User: The target is an XRE-family helix-turn-helix domain from a Paenibacillus DNA-binding transcriptional regulator.

Target sequence: MEKHSLPNLIGVRIKYIRKLHKLNQINFSESIGISQGNLSEIESGKILPSLETVIKLGQQYNLDLNWLINNTAKNVSTQLLEDEDKLIYLYRQLQSTAKEEVIDFLELKGKRYTKS

Starting nanobody, numbered sequentially: QVQLVESGGGLVQPGGSLRLSCAASGFTIRNNLMGWYRQAPGKQRELVARFVEGVFRDYADSVKGRFTISGDNAKNTVYLQMNSLKPEDTAVYYCNAESINLWSIPDGEEYWGQGTQVTVSS

The two are predicted to dock like this:
């Protein structure tokens, strides 16, 4: 599944909002006036939500709709790609010795696999 | 190691204001779910305010219009501005963080501060 396609980005963000509110798909879909099946296809990135669904999401959950539908940015405060955001988060959790090991590993990979 | 340290609590008269701070270390507040909860004696801990900067803000009905959650990414600090304080706002206030990568949901890691006392009385 392409994780940078617009349907996938929107689907992951909608699932993220649902999980933040501790809701299963049935209760979440009811809150925004769609079926569970429709929500499942939206969250998996198979389809885009309708404009009406996007509006209800924003109203029900006080969302920044620019964040929800933005194809090129993960959020307003950062320009990092999905995997870059995860990398930085994980790296910051490490002890100093482990941080050094990660940097050494990346340098080794860069020497072997750098695009040029 | 993740650490959340609250400050700014104290004694205040009804109608007064306080600003709570939550200094975070061991992770960044950017792109993470940050929040304030409170627990009054004999009651369950309840949500006061939470946000992911640039995504959403959520407030308990009892504090809407009086409290504002915000963050300063440069200082890695979350704030709760509390205005028009009432005796019912008396509680221990806790900073909460849920470490979230938007691409690995659910992340599941949750962190709490030790709390700061807010007392509203004449």

Expert: All structures and binding effects here come from a prediction model, so they are presumably reasonable guesses rather than measurements.

User: The first candidate has I100T and L102D in the binder's CDR3. What happens?

Expert: The starting binder has no reliable placement, so the old contacts are unknown. The pair is predicted to be deleterious. The placement stays unresolved, though trading hydrophobic side chains for polar ones may remove useful packing surface.

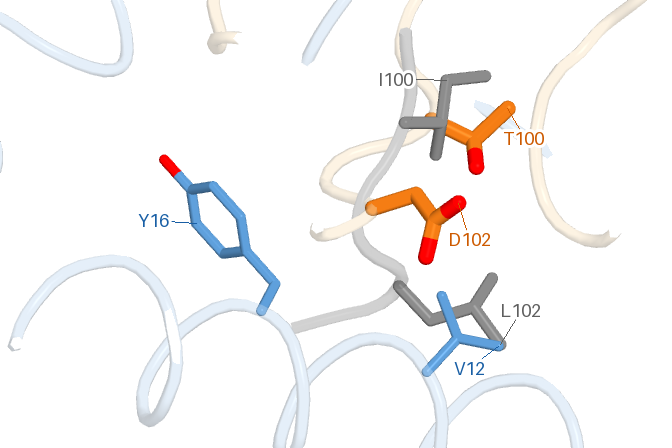
I100T and L102D near target V12 and Y16, with old side chains gray, new ones orange and target residues blue. These views use one predicted model apiece and draw its polar contacts as dashes; the description keeps to bonds found in a majority of the models.

User: What about R50K in CDR2 with S99F and S104G in CDR3, whose contacts are also unknown?

Expert: The modelled interaction gets weaker. No dependable pose emerges to explain why, and the starting binder remains the parent sequence.

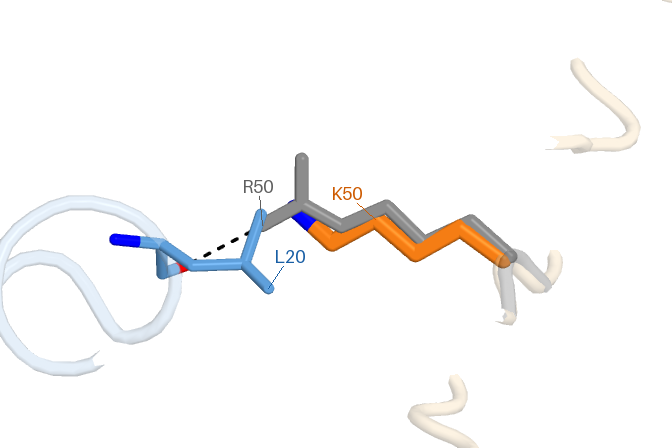
R50K beside target L20.

User: And L102M with I105D, in the same unplaced CDR3?

Expert: These are predicted to stabilize the complex and become part of the parent sequence. A pose now appears, with M102 against target V12, Y16 and E82, and D105 grazing target K19. Flexible methionine plausibly suits that partly hydrophobic patch, while aspartate complements the lysine, but their contributions can't be separated.

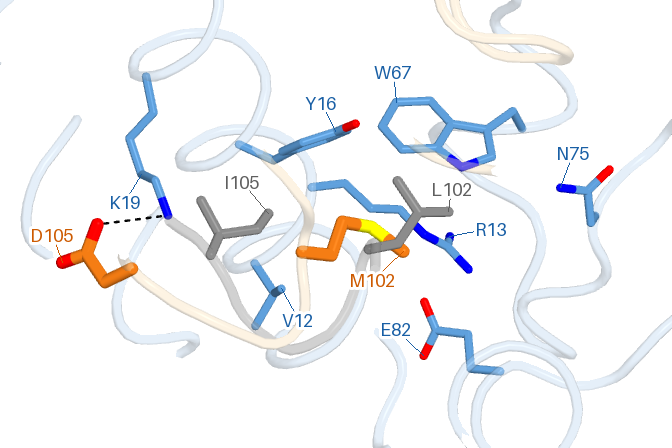
L102M and I105D among target V12, Y16, K19 and E82.

User: Next come T28Y and N31Y in CDR1, plus R57E in CDR2. T28 has no stable contact, N31 hydrogen-bonds to target N75, and R57 brushes target N62.

Expert: The predicted effect is neutral, so the parent sequence stays. Y28 rests on target R92, Y31 rests on target D85, and E57 still brushes N62. The added packing may merely offset the lost hydrogen bond.

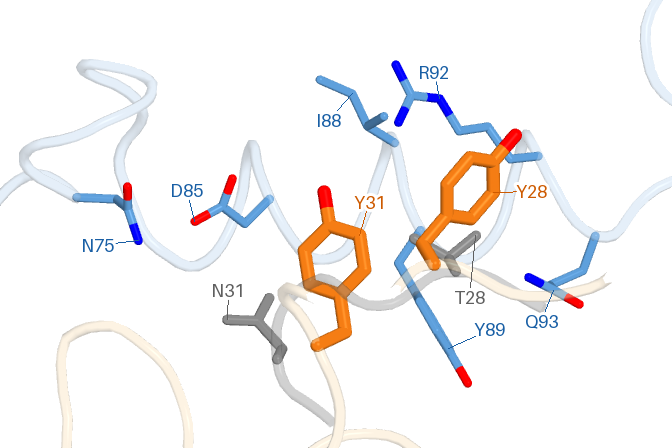
N31Y and T28Y near target N75, D85 and R92.

User: What of R50F, E53P and D58V in CDR2? R50 skims target L20 and H21, E53 lies against target S77, and D58 skims target N62.

Expert: They are predicted to destabilize the complex severely, and are dropped. The binder loses its defined placement. Removing three charges and constraining the backbone with proline could disturb the loop.

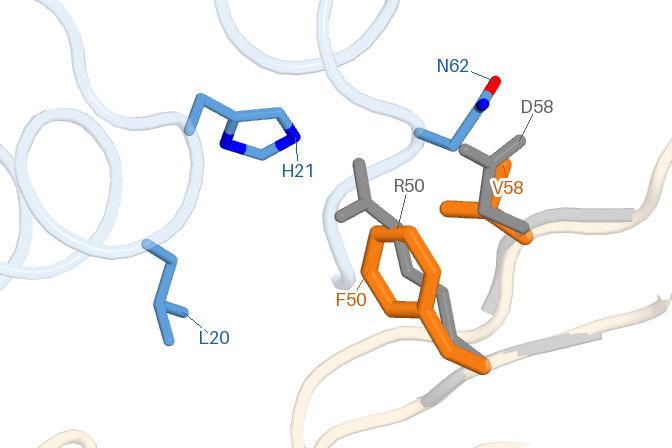
R50F and D58V with target L20, H21 and N62.

User: How about T28H, E53D and D105E? T28 has no lasting partner, E53 sits on target S77, and D105 just reaches target K19.

Expert: Predicted binding is essentially unchanged, and the parent sequence stands. H28 grazes target R92, while neither acid holds a contact. Binder P106 gains packing on K19, but W103 leaves target Y89 and S104 loses its backbone hydrogen bond to K19, so gains and losses may cancel.

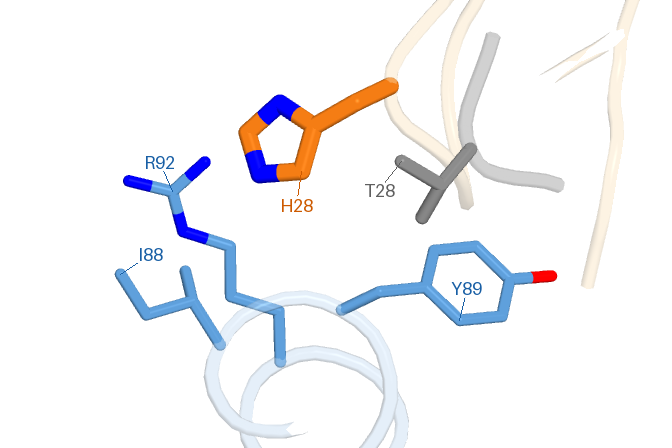
T28H near target I88, Y89 and R92.

User: Consider V55S, F56L and S104T. V55 makes a backbone-to-backbone hydrogen bond with target D64 and leans on target W67. F56 covers target L20, H21 and L63, and S104 has that bond to target K19.

Expert: The modelled interaction gets much weaker, and the candidate is discarded. With no trustworthy pose, I can only suspect that polar serine and smaller leucine cover this hydrophobic patch poorly.

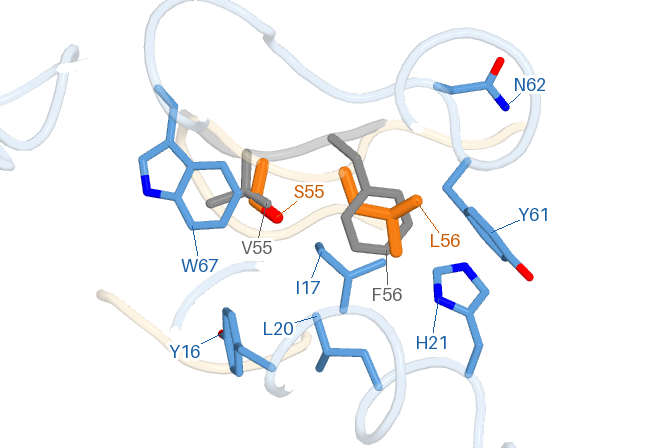
V55S and F56L facing target L20, H21 and W67.

User: What if E53I replaces the side chain on target S77, and F56M the one on target L20, H21 and L63?

Expert: That combination is predicted to be deleterious and isn't kept. The pose becomes uncertain, leaving no contacts to show which change is responsible.

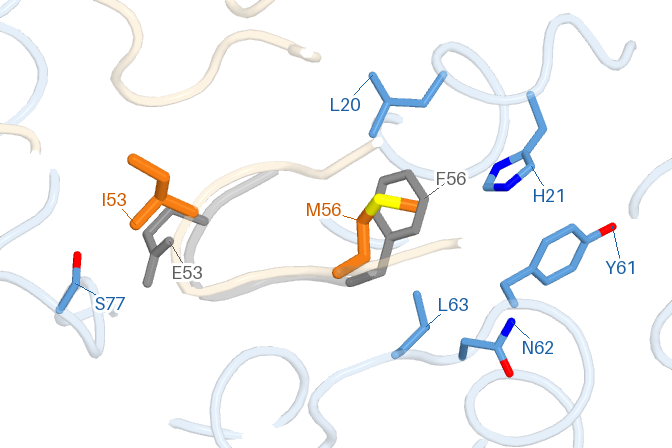
F56M and E53I near target L20, H21, L63 and S77.

User: Now F56M comes with N101P and W103Y in CDR3. N101 hydrogen-bonds to target Y89, and W103 lies on target D85, K86 and Y89.

Expert: This set is predicted to be beneficial and gives the new parent sequence. M56 contacts target L63, P101 makes a backbone hydrogen bond to target K19, and Y103 settles on target V12 and E82. Binder R50 also bonds to the backbone of target L20. Proline may shape CDR3 for these new partners, and methionine at 56 is evidently acceptable in this company.

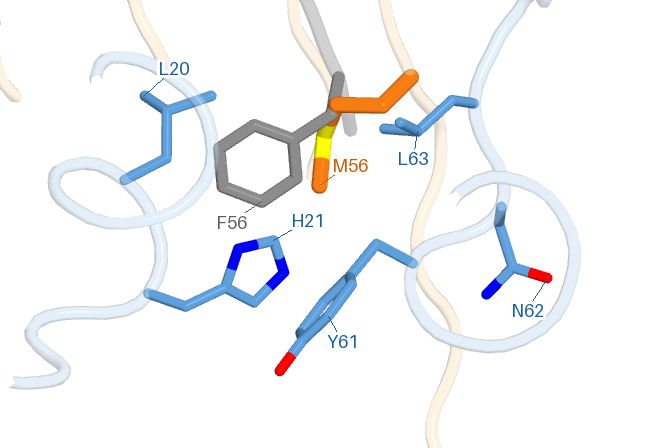
F56M with target L20, H21 and L63.

User: What do N31G, E98D and G108S do? N31 and G108 have no persistent contacts, while E98 in CDR3 forms a salt bridge with target K22.

Expert: The prediction is a far less stable complex, so none is adopted here. No pose is dependable. The shorter aspartate might struggle to reach K22 from this loop arrangement.

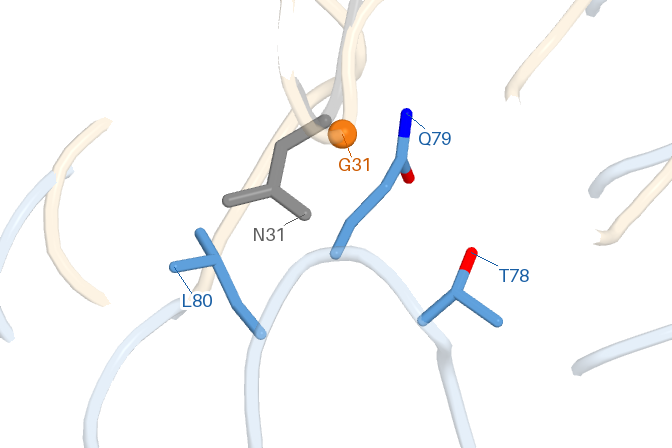
N31G near target T78, Q79 and L80.

User: And E98D, again at the bridge to target K22, paired with R57T, where arginine grazes target N62?

Expert: Again the modelled interaction weakens sharply and the pose dissolves. The parent sequence is retained. E98D is common to both candidates, which makes it a suspect, though it is never tested alone.

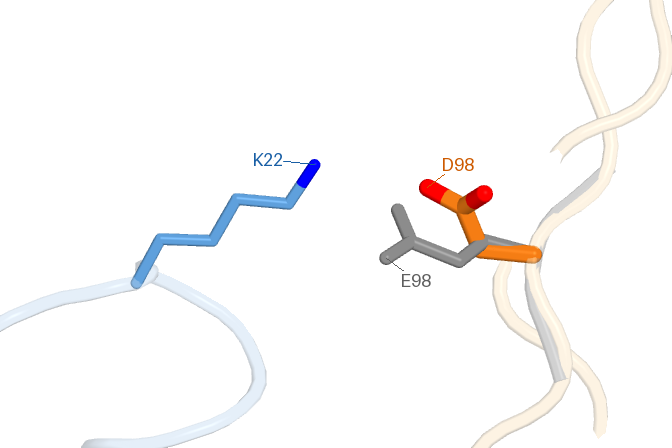
E98D opposite target K22.

User: Take N31S, G54H and P101Q. N31 lacks a regular partner, G54 in CDR2 skims target D64 and W67, and P101 bonds through its backbone to target K19.

Expert: These are predicted to destabilize the complex and are set aside. S31 brushes target D85, H54 keeps the same light contacts, and Q101 keeps the K19 bond while adding one to target E82. However, the binder shifts and M56 comes off target L63, which may cost more than the extra bond provides.

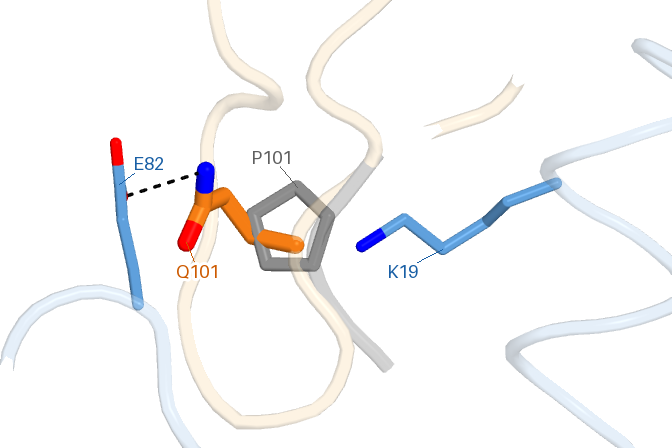
P101Q with target K19 and E82.

User: What about R50K, S104R and P106R? R50 bonds to the backbone of target L20, S104 has its backbone bond to target K19, and P106 has no steady partner.

Expert: They are predicted to be strongly deleterious, leaving the parent sequence as it is. The placement is lost. Two extra arginines may be repelled by target K15, K19 and K22, though lysine at 50 could also contribute.

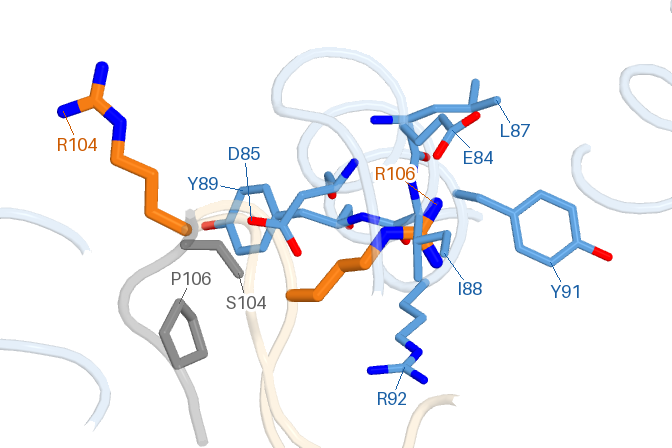
S104R and P106R with target D85, Y89 and R92.

User: Then I100V and D107P, both in CDR3? I100 nestles against target Y16, K19 and L20, while D107 makes no consistent contact.

Expert: The modelled interaction gets stronger, and both are carried forward. V100 keeps the same three partners, P107 has no lasting ones, and binder R50 loses its bond to L20. The contacts don't explain the gain, although proline might stiffen the loop helpfully.

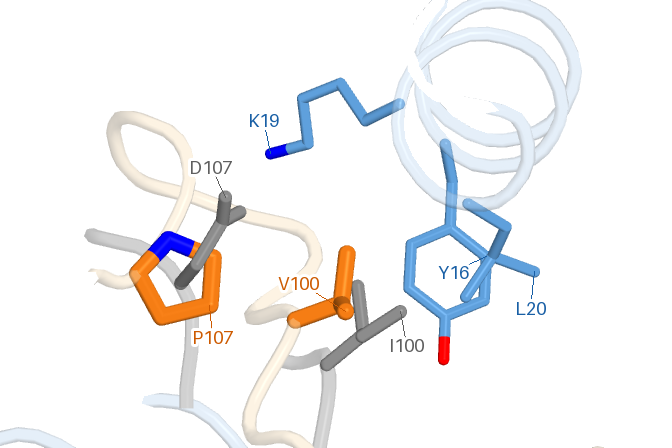
I100V and D107P with target Y16, K19 and L20.

User: How do N31G, P106E and G108S fare? N31 now brushes target T78, L80 and D85, and the other two positions have no firm partners.

Expert: Together they are predicted to stabilize the complex, so they join the parent sequence. G31 grazes target Y16, S108 grazes target K22, and E106 stays free. The pose shifts: binder R30 trades target T78 for a salt bridge with D85 and packing on Y89. Binder R50 hydrogen-bonds to target H21, while R57 loses a backbone bond to target N62. Glycine may give CDR1 room to settle, and glutamate may suit the lysine-rich surface.

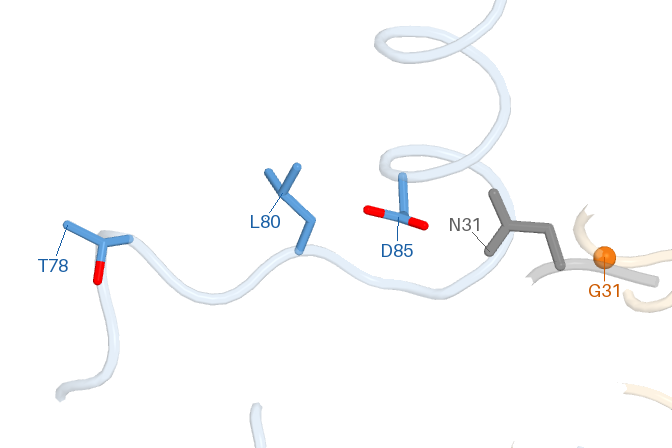
N31G with target T78, L80 and D85.

User: And R57T, E98D and S99M? R57 skims target N62, E98 bridges to target K22, and S99 lightly meets target K86.

Expert: This candidate is predicted to be neutral and is not adopted. T57 still skims N62, M99 has no stable contact, and D98 keeps the salt bridge, so aspartate can reach in this setting. As the pose shifts, binder G31 and S108 gain hydrogen bonds to target Y16 and K22. That may balance binder T28 and R30 leaving target Y89, and R30 losing its bridge to D85.

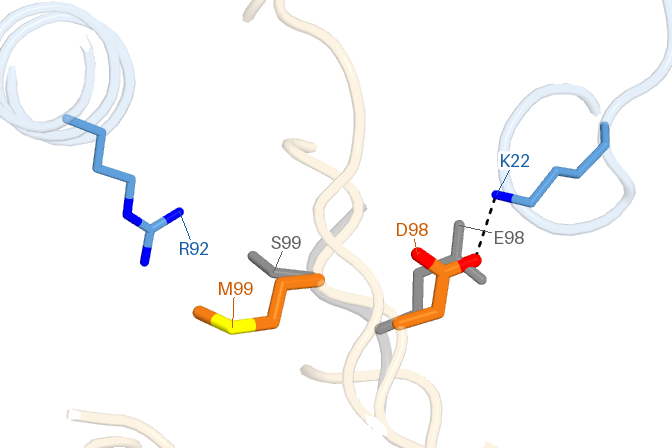
E98D and S99M with target K22 and R92.

User: Which design comes out best overall?

Expert: It carries N31G, F56M, I100V, N101P, L102M, W103Y, I105D, P106E, D107P and G108S. Its predicted binding is far better than at the start, with moderate confidence in the interface.

Its sequence is: QVQLVESGGGLVQPGGSLRLSCAASGFTIRGNLMGWYRQAPGKQRELVARFVEGVMRDYADSVKGRFTISGDNAKNTVYLQMNSLKPEDTAVYYCNAESVPMYSDEPSEEYWGQGTQVTVSS

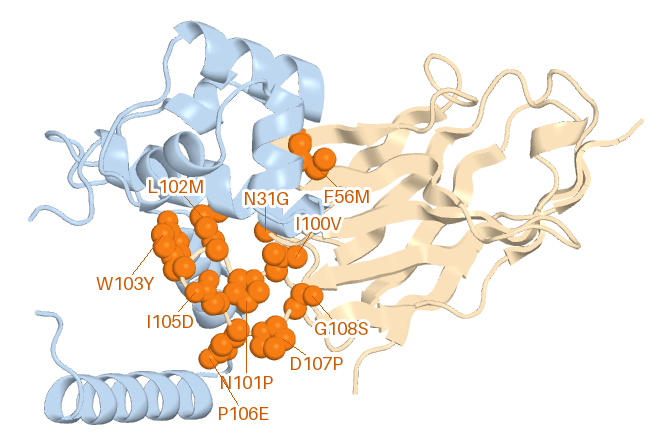
The whole final complex, with the target pale blue, the binder pale orange and changed side chains as orange spheres.

User: What does this target want from a binder?

Expert: The predictions favor hydrophobic coverage of target V12, Y16 and L20, supplied by binder V100, M102 and Y103, with L33 and V52 helping. Binder V55 and M56 extend that coverage to target W67, H21 and L63. Backbone hydrogen bonds tie binder V55 to target D64, and binder P101 and S104 to target K19.

Around this core, they favor acids at binder 98 and 105 for target K22 and K15, arginine at 30 for target D85, and arginine at 50 for target H21. Binder T28 and R30 also cover target Y89.

They disfavor candidates with polar replacements at 55, 100 or 102, extra positive charge in CDR3, or loss of R50. Since changes always come in groups, these lessons are tentative, and the same change can fare differently in another parent sequence.